Designing a nanobody against an LpdD-like protein

The surface this nanobody covers is mostly helical, a mix of small alanines and larger polar, charged and nonpolar side chains. It belongs to an LpdD-like chaperone-like domain-containing protein from Bacillota.

Target sequence: MSSEFCFACTVLGAPLTARLQPLDGGMRAEIYGGTRPHIGAVSIAGPDGKVSTTQFPAHRDGVVSARWAGALAAAGYRPAVVLAGIHYDHLDRAGIDQVVQATEHLLHQALEALAATS

Starting nanobody: QVQLVESVGGLVQPGDSLRLSCAASGPFFDLYRMAWFRQVPGKEREFVSHISLIGRTNYADSVEGRFTISRDSAKRTVYLQMNTLAPEDTAAYYCAAQLVRKRYPTRPESMDSWGQGTLVTVSS

All structures and changes in binding here come from computation, not experiment. Residues are numbered sequentially along each chain, not by an antibody scheme. Each trial makes one or more swaps in the current lead, the best nanobody so far, whose binding loops are called CDR1, CDR2 and CDR3.

What does Pro105→Thr, in CDR3, do to the starting design?

Prediction: The variant is expected to be a far weaker binder. Pro105 has no steady contact with the target, yet with threonine the nanobody cannot be placed with confidence. Proline restricts the backbone, so loop shape may be involved, but the contacts do not explain the result.

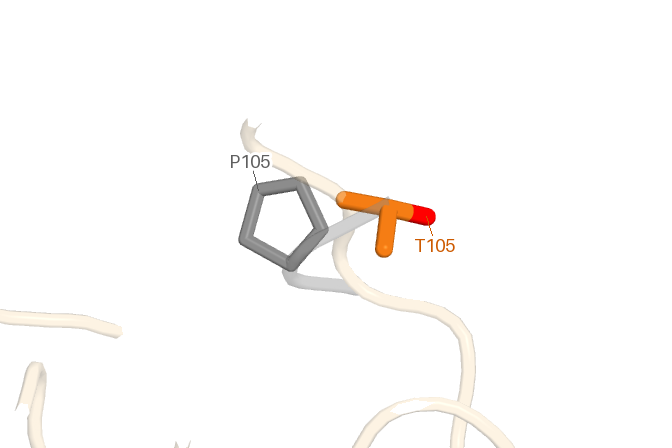
Pro105→Thr laid onto the earlier pose, with the old side chain gray and the new one orange; target residues, blue in close-ups, are too distant to appear. Each close-up shows one of several predicted models, with close polar atoms joined by dashes; the discussion ignores those that don't recur across predictions.

How do Arg56→Lys in CDR2 and Arg101→Ser in CDR3 fare together?

Prediction: The calculation strongly disfavors the pair. Arg56 only grazes target Glu112, whereas Arg101 rests against target Ala75 and Tyr77 and hydrogen-bonds to the backbone of target Gly76. The variant has no reliable bound position. Lysine keeps the charge while serine gives up both charge and reach, making it the likelier cause, though neither swap is isolated.

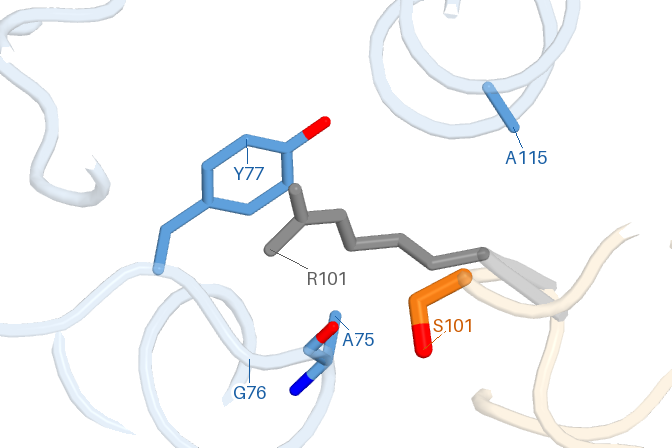
Arg101→Ser laid onto the earlier pose, with target Ala75, Gly76, Tyr77 and Ala115.

What follows from Phe28→Gly in CDR1 with Ser52→Ala in CDR2?

Prediction: This design is predicted to bind much more weakly. Phe28 lies against target Gly70, Ala71 and Ala74, and Ser52 hydrogen-bonds to target Glu112. The swaps remove both the ring and the hydroxyl, and no convincing complex emerges. Glycine may also loosen CDR1, but these effects cannot be separated.

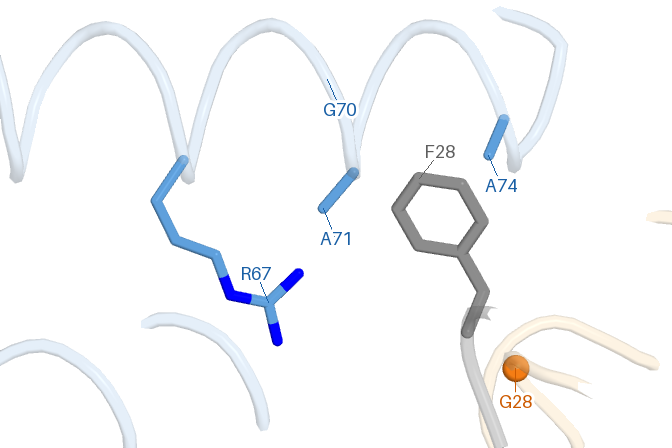
Phe28→Gly beside target Arg67, Gly70, Ala71 and Ala74.

What happens with Phe28→Asp alone, in CDR1?

Prediction: The swap is favored by the calculation, and this design becomes the current lead. The ring's packing against target Gly70, Ala71 and Ala74 gives way to a glancing contact with Ala74, so a large nonpolar group is evidently dispensable here. Aspartate may suit a partly exposed site near the positive target Arg67, but no salt bridge appears, and the contacts alone do not account for the gain.

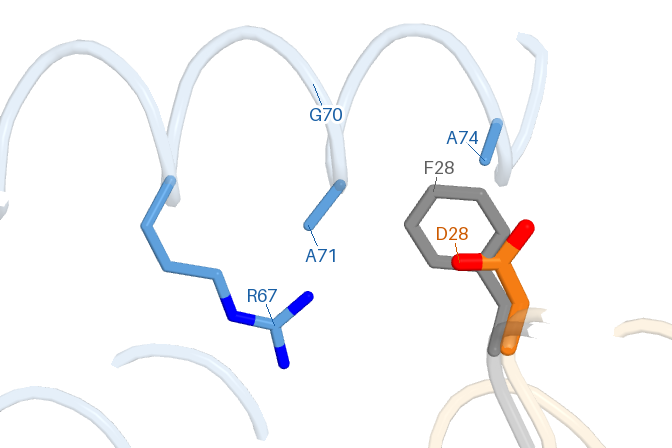
Phe28→Asp beside target Arg67, Gly70, Ala71 and Ala74.

How does the current lead respond to Asp30→Trp in CDR1?

Prediction: Much weaker binding is expected. Asp30 forms a salt bridge with target Arg67 and both hydrogen-bonds to and presses against target His108, although it sits near the like charge of target Glu104. With tryptophan, the binding position becomes uncertain. Any relief from repulsion is probably outweighed by losing the polar contacts and having to fit a bulky ring.

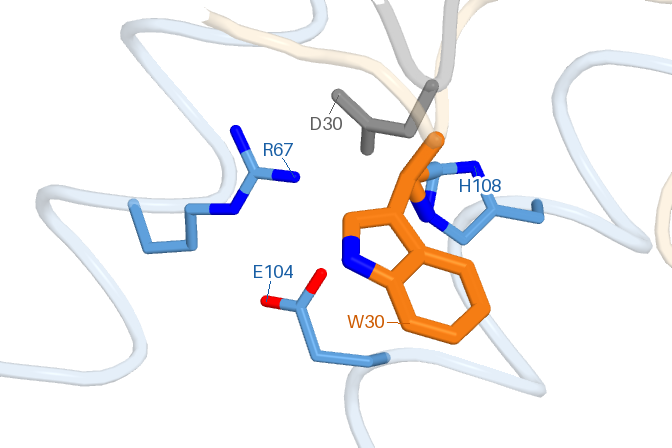
Asp30→Trp with target Arg67, Glu104 and His108.

What comes of combining Asp30→Asn and Leu31→Asp in CDR1 with Ser52→Asp in CDR2?

Prediction: The combination is heavily disfavored by the calculation and yields no dependable complex. Asparagine lacks the charge for the salt bridge to target Arg67. Asp31 puts a charge where leucine covered target Ala71 and Ala74, and Asp52 replaces a hydrogen-bond partner of target Glu112 with a like charge. Any of these could contribute.

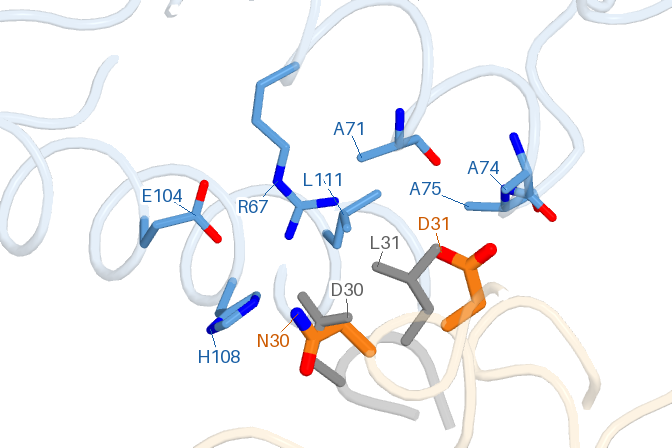
Asp30→Asn and Leu31→Asp laid onto the earlier pose, with target residues including Arg67, Ala71, Ala74 and His108.

What is the effect of Leu53→Gln in CDR2 plus Arg101→Pro in CDR3?

Prediction: The nanobody is predicted to bind far more weakly. Leu53 nestles against target His108 and Leu111 and makes a backbone hydrogen bond with target Glu112, while Arg101 lies along target Ala75, Gly76 and Tyr77. The variant finds no clear fit. Glutamine may be too polar for its site, and proline cannot reproduce arginine's hydrogen bond to the target backbone, but their shares of the loss are unknown.

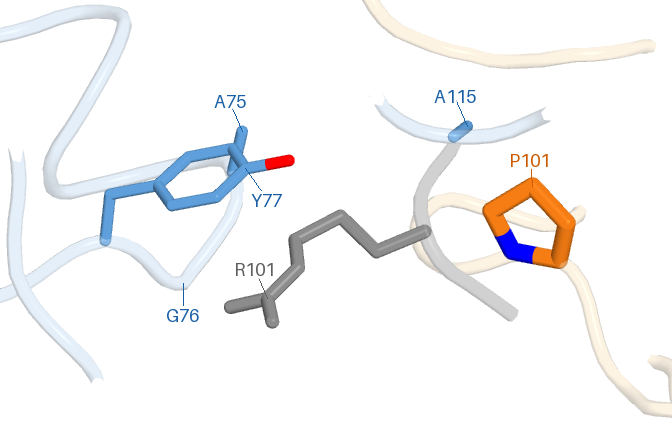
Arg101→Pro laid onto the earlier pose, with target Ala75, Gly76, Tyr77 and Ala115.

Where do Asp28→Asn in CDR1 and Leu99→Ala in CDR3 leave the design?

Prediction: Computed binding is about the same, and the current lead stays. Asn28 brushes target Arg67 as well as Ala74, while Ala99 loses leucine's faint contact with that alanine. Elsewhere, binder Leu31 comes away from target Ala74, and binder Val100 from target Leu111. These losses appear to be either minor or offset.

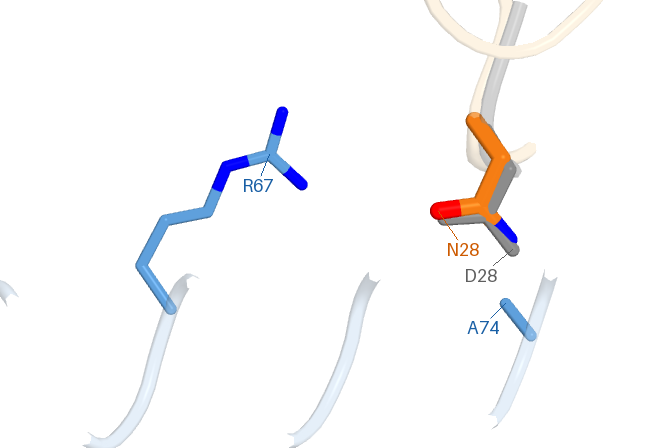
Asp28→Asn with target Arg67 and Ala74.

What does Pro105→Thr in CDR3 do now that the binder carries Asp28?

Prediction: Again, a far weaker binder is expected. The proline still makes no lasting contact with the target, and the threonine variant cannot be reliably positioned. The change in CDR1 does not compensate for what seems to be an indirect effect.

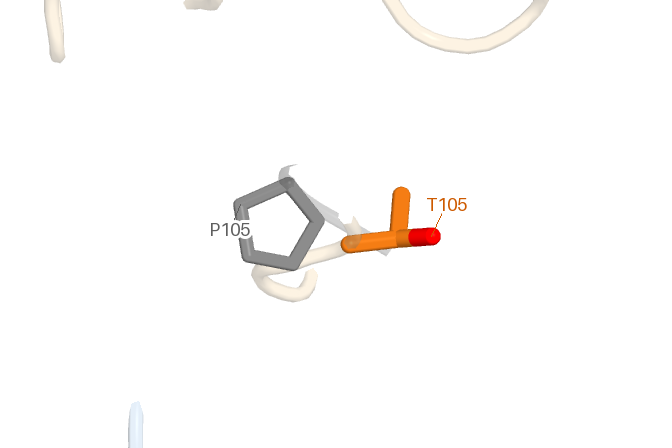
Pro105→Thr laid onto the earlier pose, with no target residue near enough to draw.

How does Arg56→Gly, in CDR2, affect binding?

Prediction: Modelled binding weakens sharply. Arg56 only skims target Glu112, yet with glycine no trustworthy complex forms. So light a contact hardly explains the loss, although attraction between opposite charges or support for the loop might.

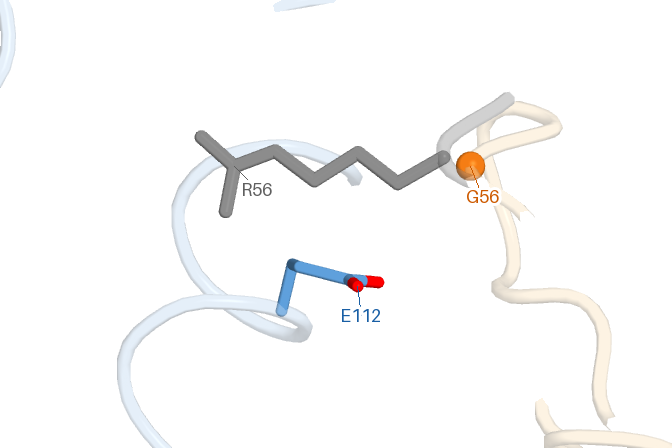
Arg56→Gly near target Glu112.

What about Arg56→Phe at the same position?

Prediction: This swap is also strongly disfavored by the calculation. Phenylalanine offers bulk but no charge near target Glu112, and the nanobody's placement is again unresolved. Since a tiny and a large neutral residue fare alike, arginine's charge or hydrogen bonding may matter more than its size.

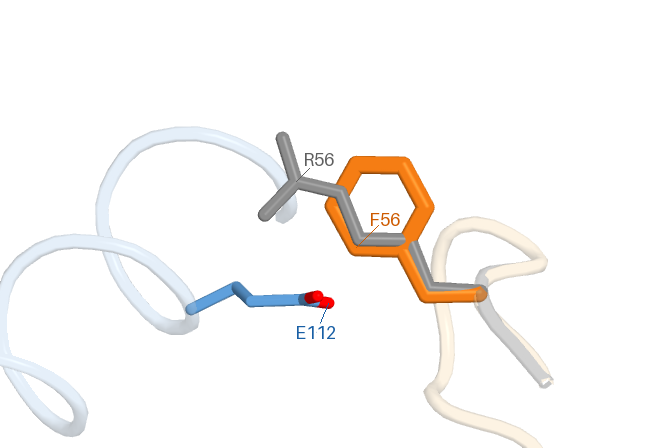
Arg56→Phe laid onto the earlier pose, near target Glu112.

What results from Gly55→Asp in CDR2 together with Tyr104→Ser in CDR3?

Prediction: The design is predicted to bind more tightly, and both swaps join the current lead. Neither position holds a steady target contact before or after, but the binder rearranges around target Glu112. Binder Arg33 gains a salt bridge to it, and binder Ser52 and Leu53 now pack against it, while its hydrogen bond with Ser52 and its backbone hydrogen bond with binder Ile54 disappear. Binder Leu31 also leaves target Ala74. The new charge pair may explain the gain, which cannot be assigned to either swap.

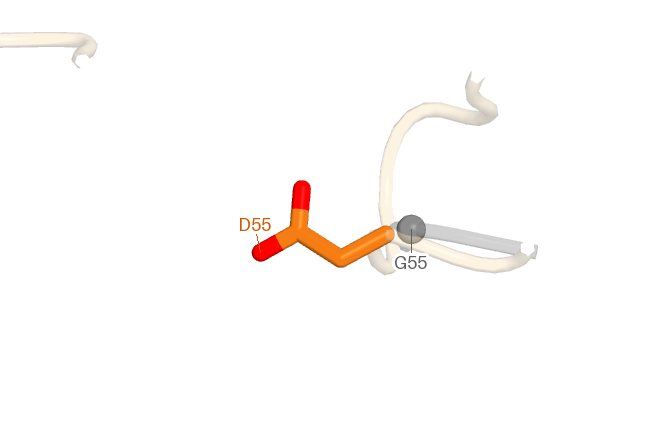
Gly55→Asp, with no target residue near enough to draw.

How do Leu31→Arg in CDR1 and Leu99→His in CDR3 compare with the current lead?

Prediction: They are expected to make a much weaker binder. Leu31 sits against target Ala71 and Leu99 against target Ala74, and without them no well-defined complex is found. Alanine's methyl group offers no partner for a charged or polar side chain, so either replacement may be mismatched.

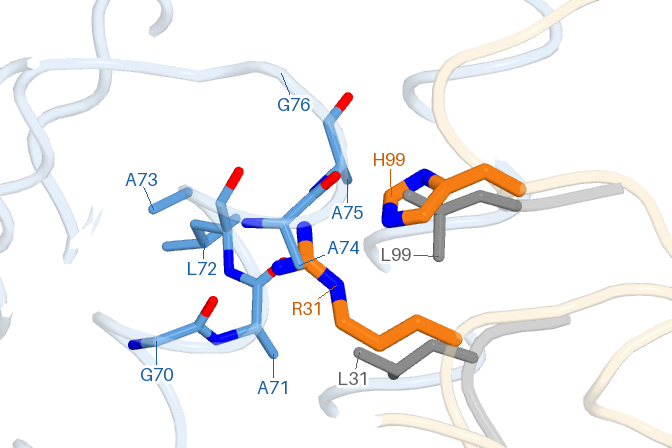
Leu31→Arg and Leu99→His laid onto the earlier pose, with the target stretch from Gly70 to Gly76.

What happens when Leu53→Phe in CDR2 accompanies Gln98→Arg in CDR3?

Prediction: The calculation disfavors this pair by a wide margin. Leu53 fits against target His108, Leu111 and Glu112, whereas Gln98 has no stable target contact. How the variant would sit is unclear. A rigid ring may crowd the leucine's site, though an indirect effect of the new arginine is also possible.

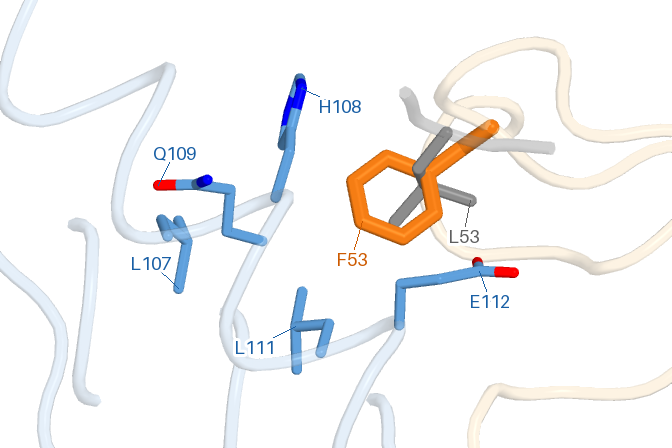
Leu53→Phe with target Leu107, His108, Gln109, Leu111 and Glu112.

What do Asn58→Thr in CDR2 and Pro105→Thr and Pro108→Ala in CDR3 do together?

Prediction: A stronger binder is expected, and it becomes the current lead. None of these positions steadily touches the target before or after. Elsewhere, binder Arg33 adds packing against target Glu112, and binder Arg103 gains a hydrogen bond to the backbone of target Ser118. Binder Ser52 loses its packing with target Glu112, as does binder Lys102 with target Ala115. CDR3 may settle differently with both prolines replaced. Pro105→Thr was strongly disfavored alone, so its effect seems to depend on the accompanying or earlier swaps.

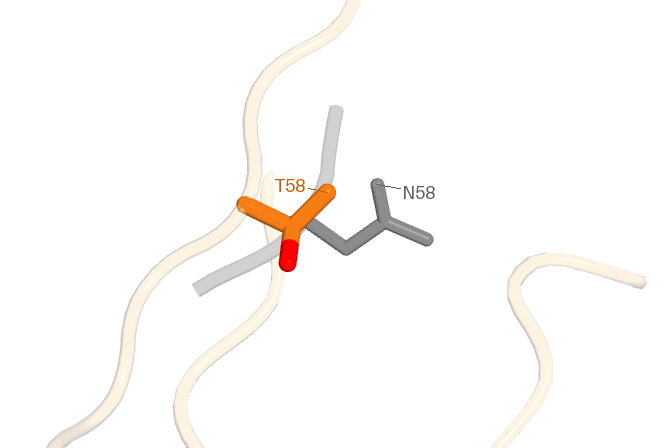
Asn58→Thr, with no target residue near enough to draw.

The best design overall carries Phe28→Asp, Gly55→Asp, Asn58→Thr, Tyr104→Ser, Pro105→Thr and Pro108→Ala. It is predicted to bind far more tightly than the starting nanobody, with a confidently modelled interface.

Final nanobody: QVQLVESVGGLVQPGDSLRLSCAASGPDFDLYRMAWFRQVPGKEREFVSHISLIDRTTYADSVEGRFTISRDSAKRTVYLQMNTLAPEDTAAYYCAAQLVRKRSTTRAESMDSWGQGTLVTVSS

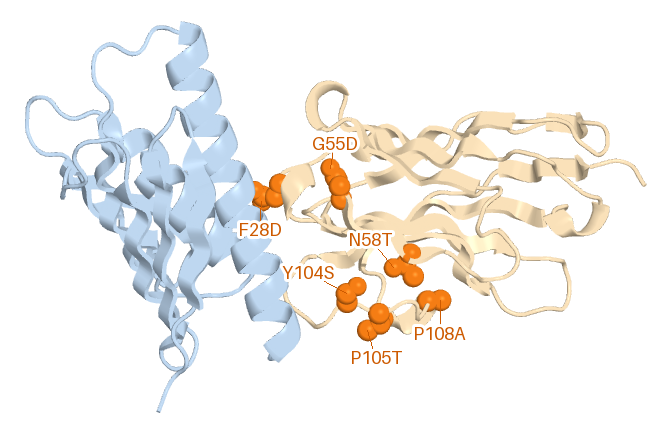
The whole final complex, with the target pale blue, the binder pale orange and side chains that differ from the start as orange spheres.

Against this target, the predictions favor a binder that combines charge pairs with aliphatic packing. A small acidic side chain at binder position 30 engages target Arg67 and His108, and binder Arg33 pairs with target Glu112. Between and beside them, binder Leu31 covers target Ala71 and Ala74, binder Leu53 and Val100 meet target Leu111 and Glu112, and binder Ile54 lies against target His105, His108 and Gln109. Binder Arg103 reaches the backbone of target Ala116 and Ser118. The roles of binder positions 33, 54, 100 and 103 rest on modelled contacts alone, since none is swapped.

Within the binder, the predictions also favor keeping Arg56 and using a small polar residue instead of phenylalanine at position 28. They argue against a bulky ring at 30 and, on the weaker evidence of combined swaps, against charge at 31, polar or aromatic replacements at 53, and loss of Arg101. Loop positions away from the target can improve predicted binding too, but such swaps need judging in the sequence that will carry them.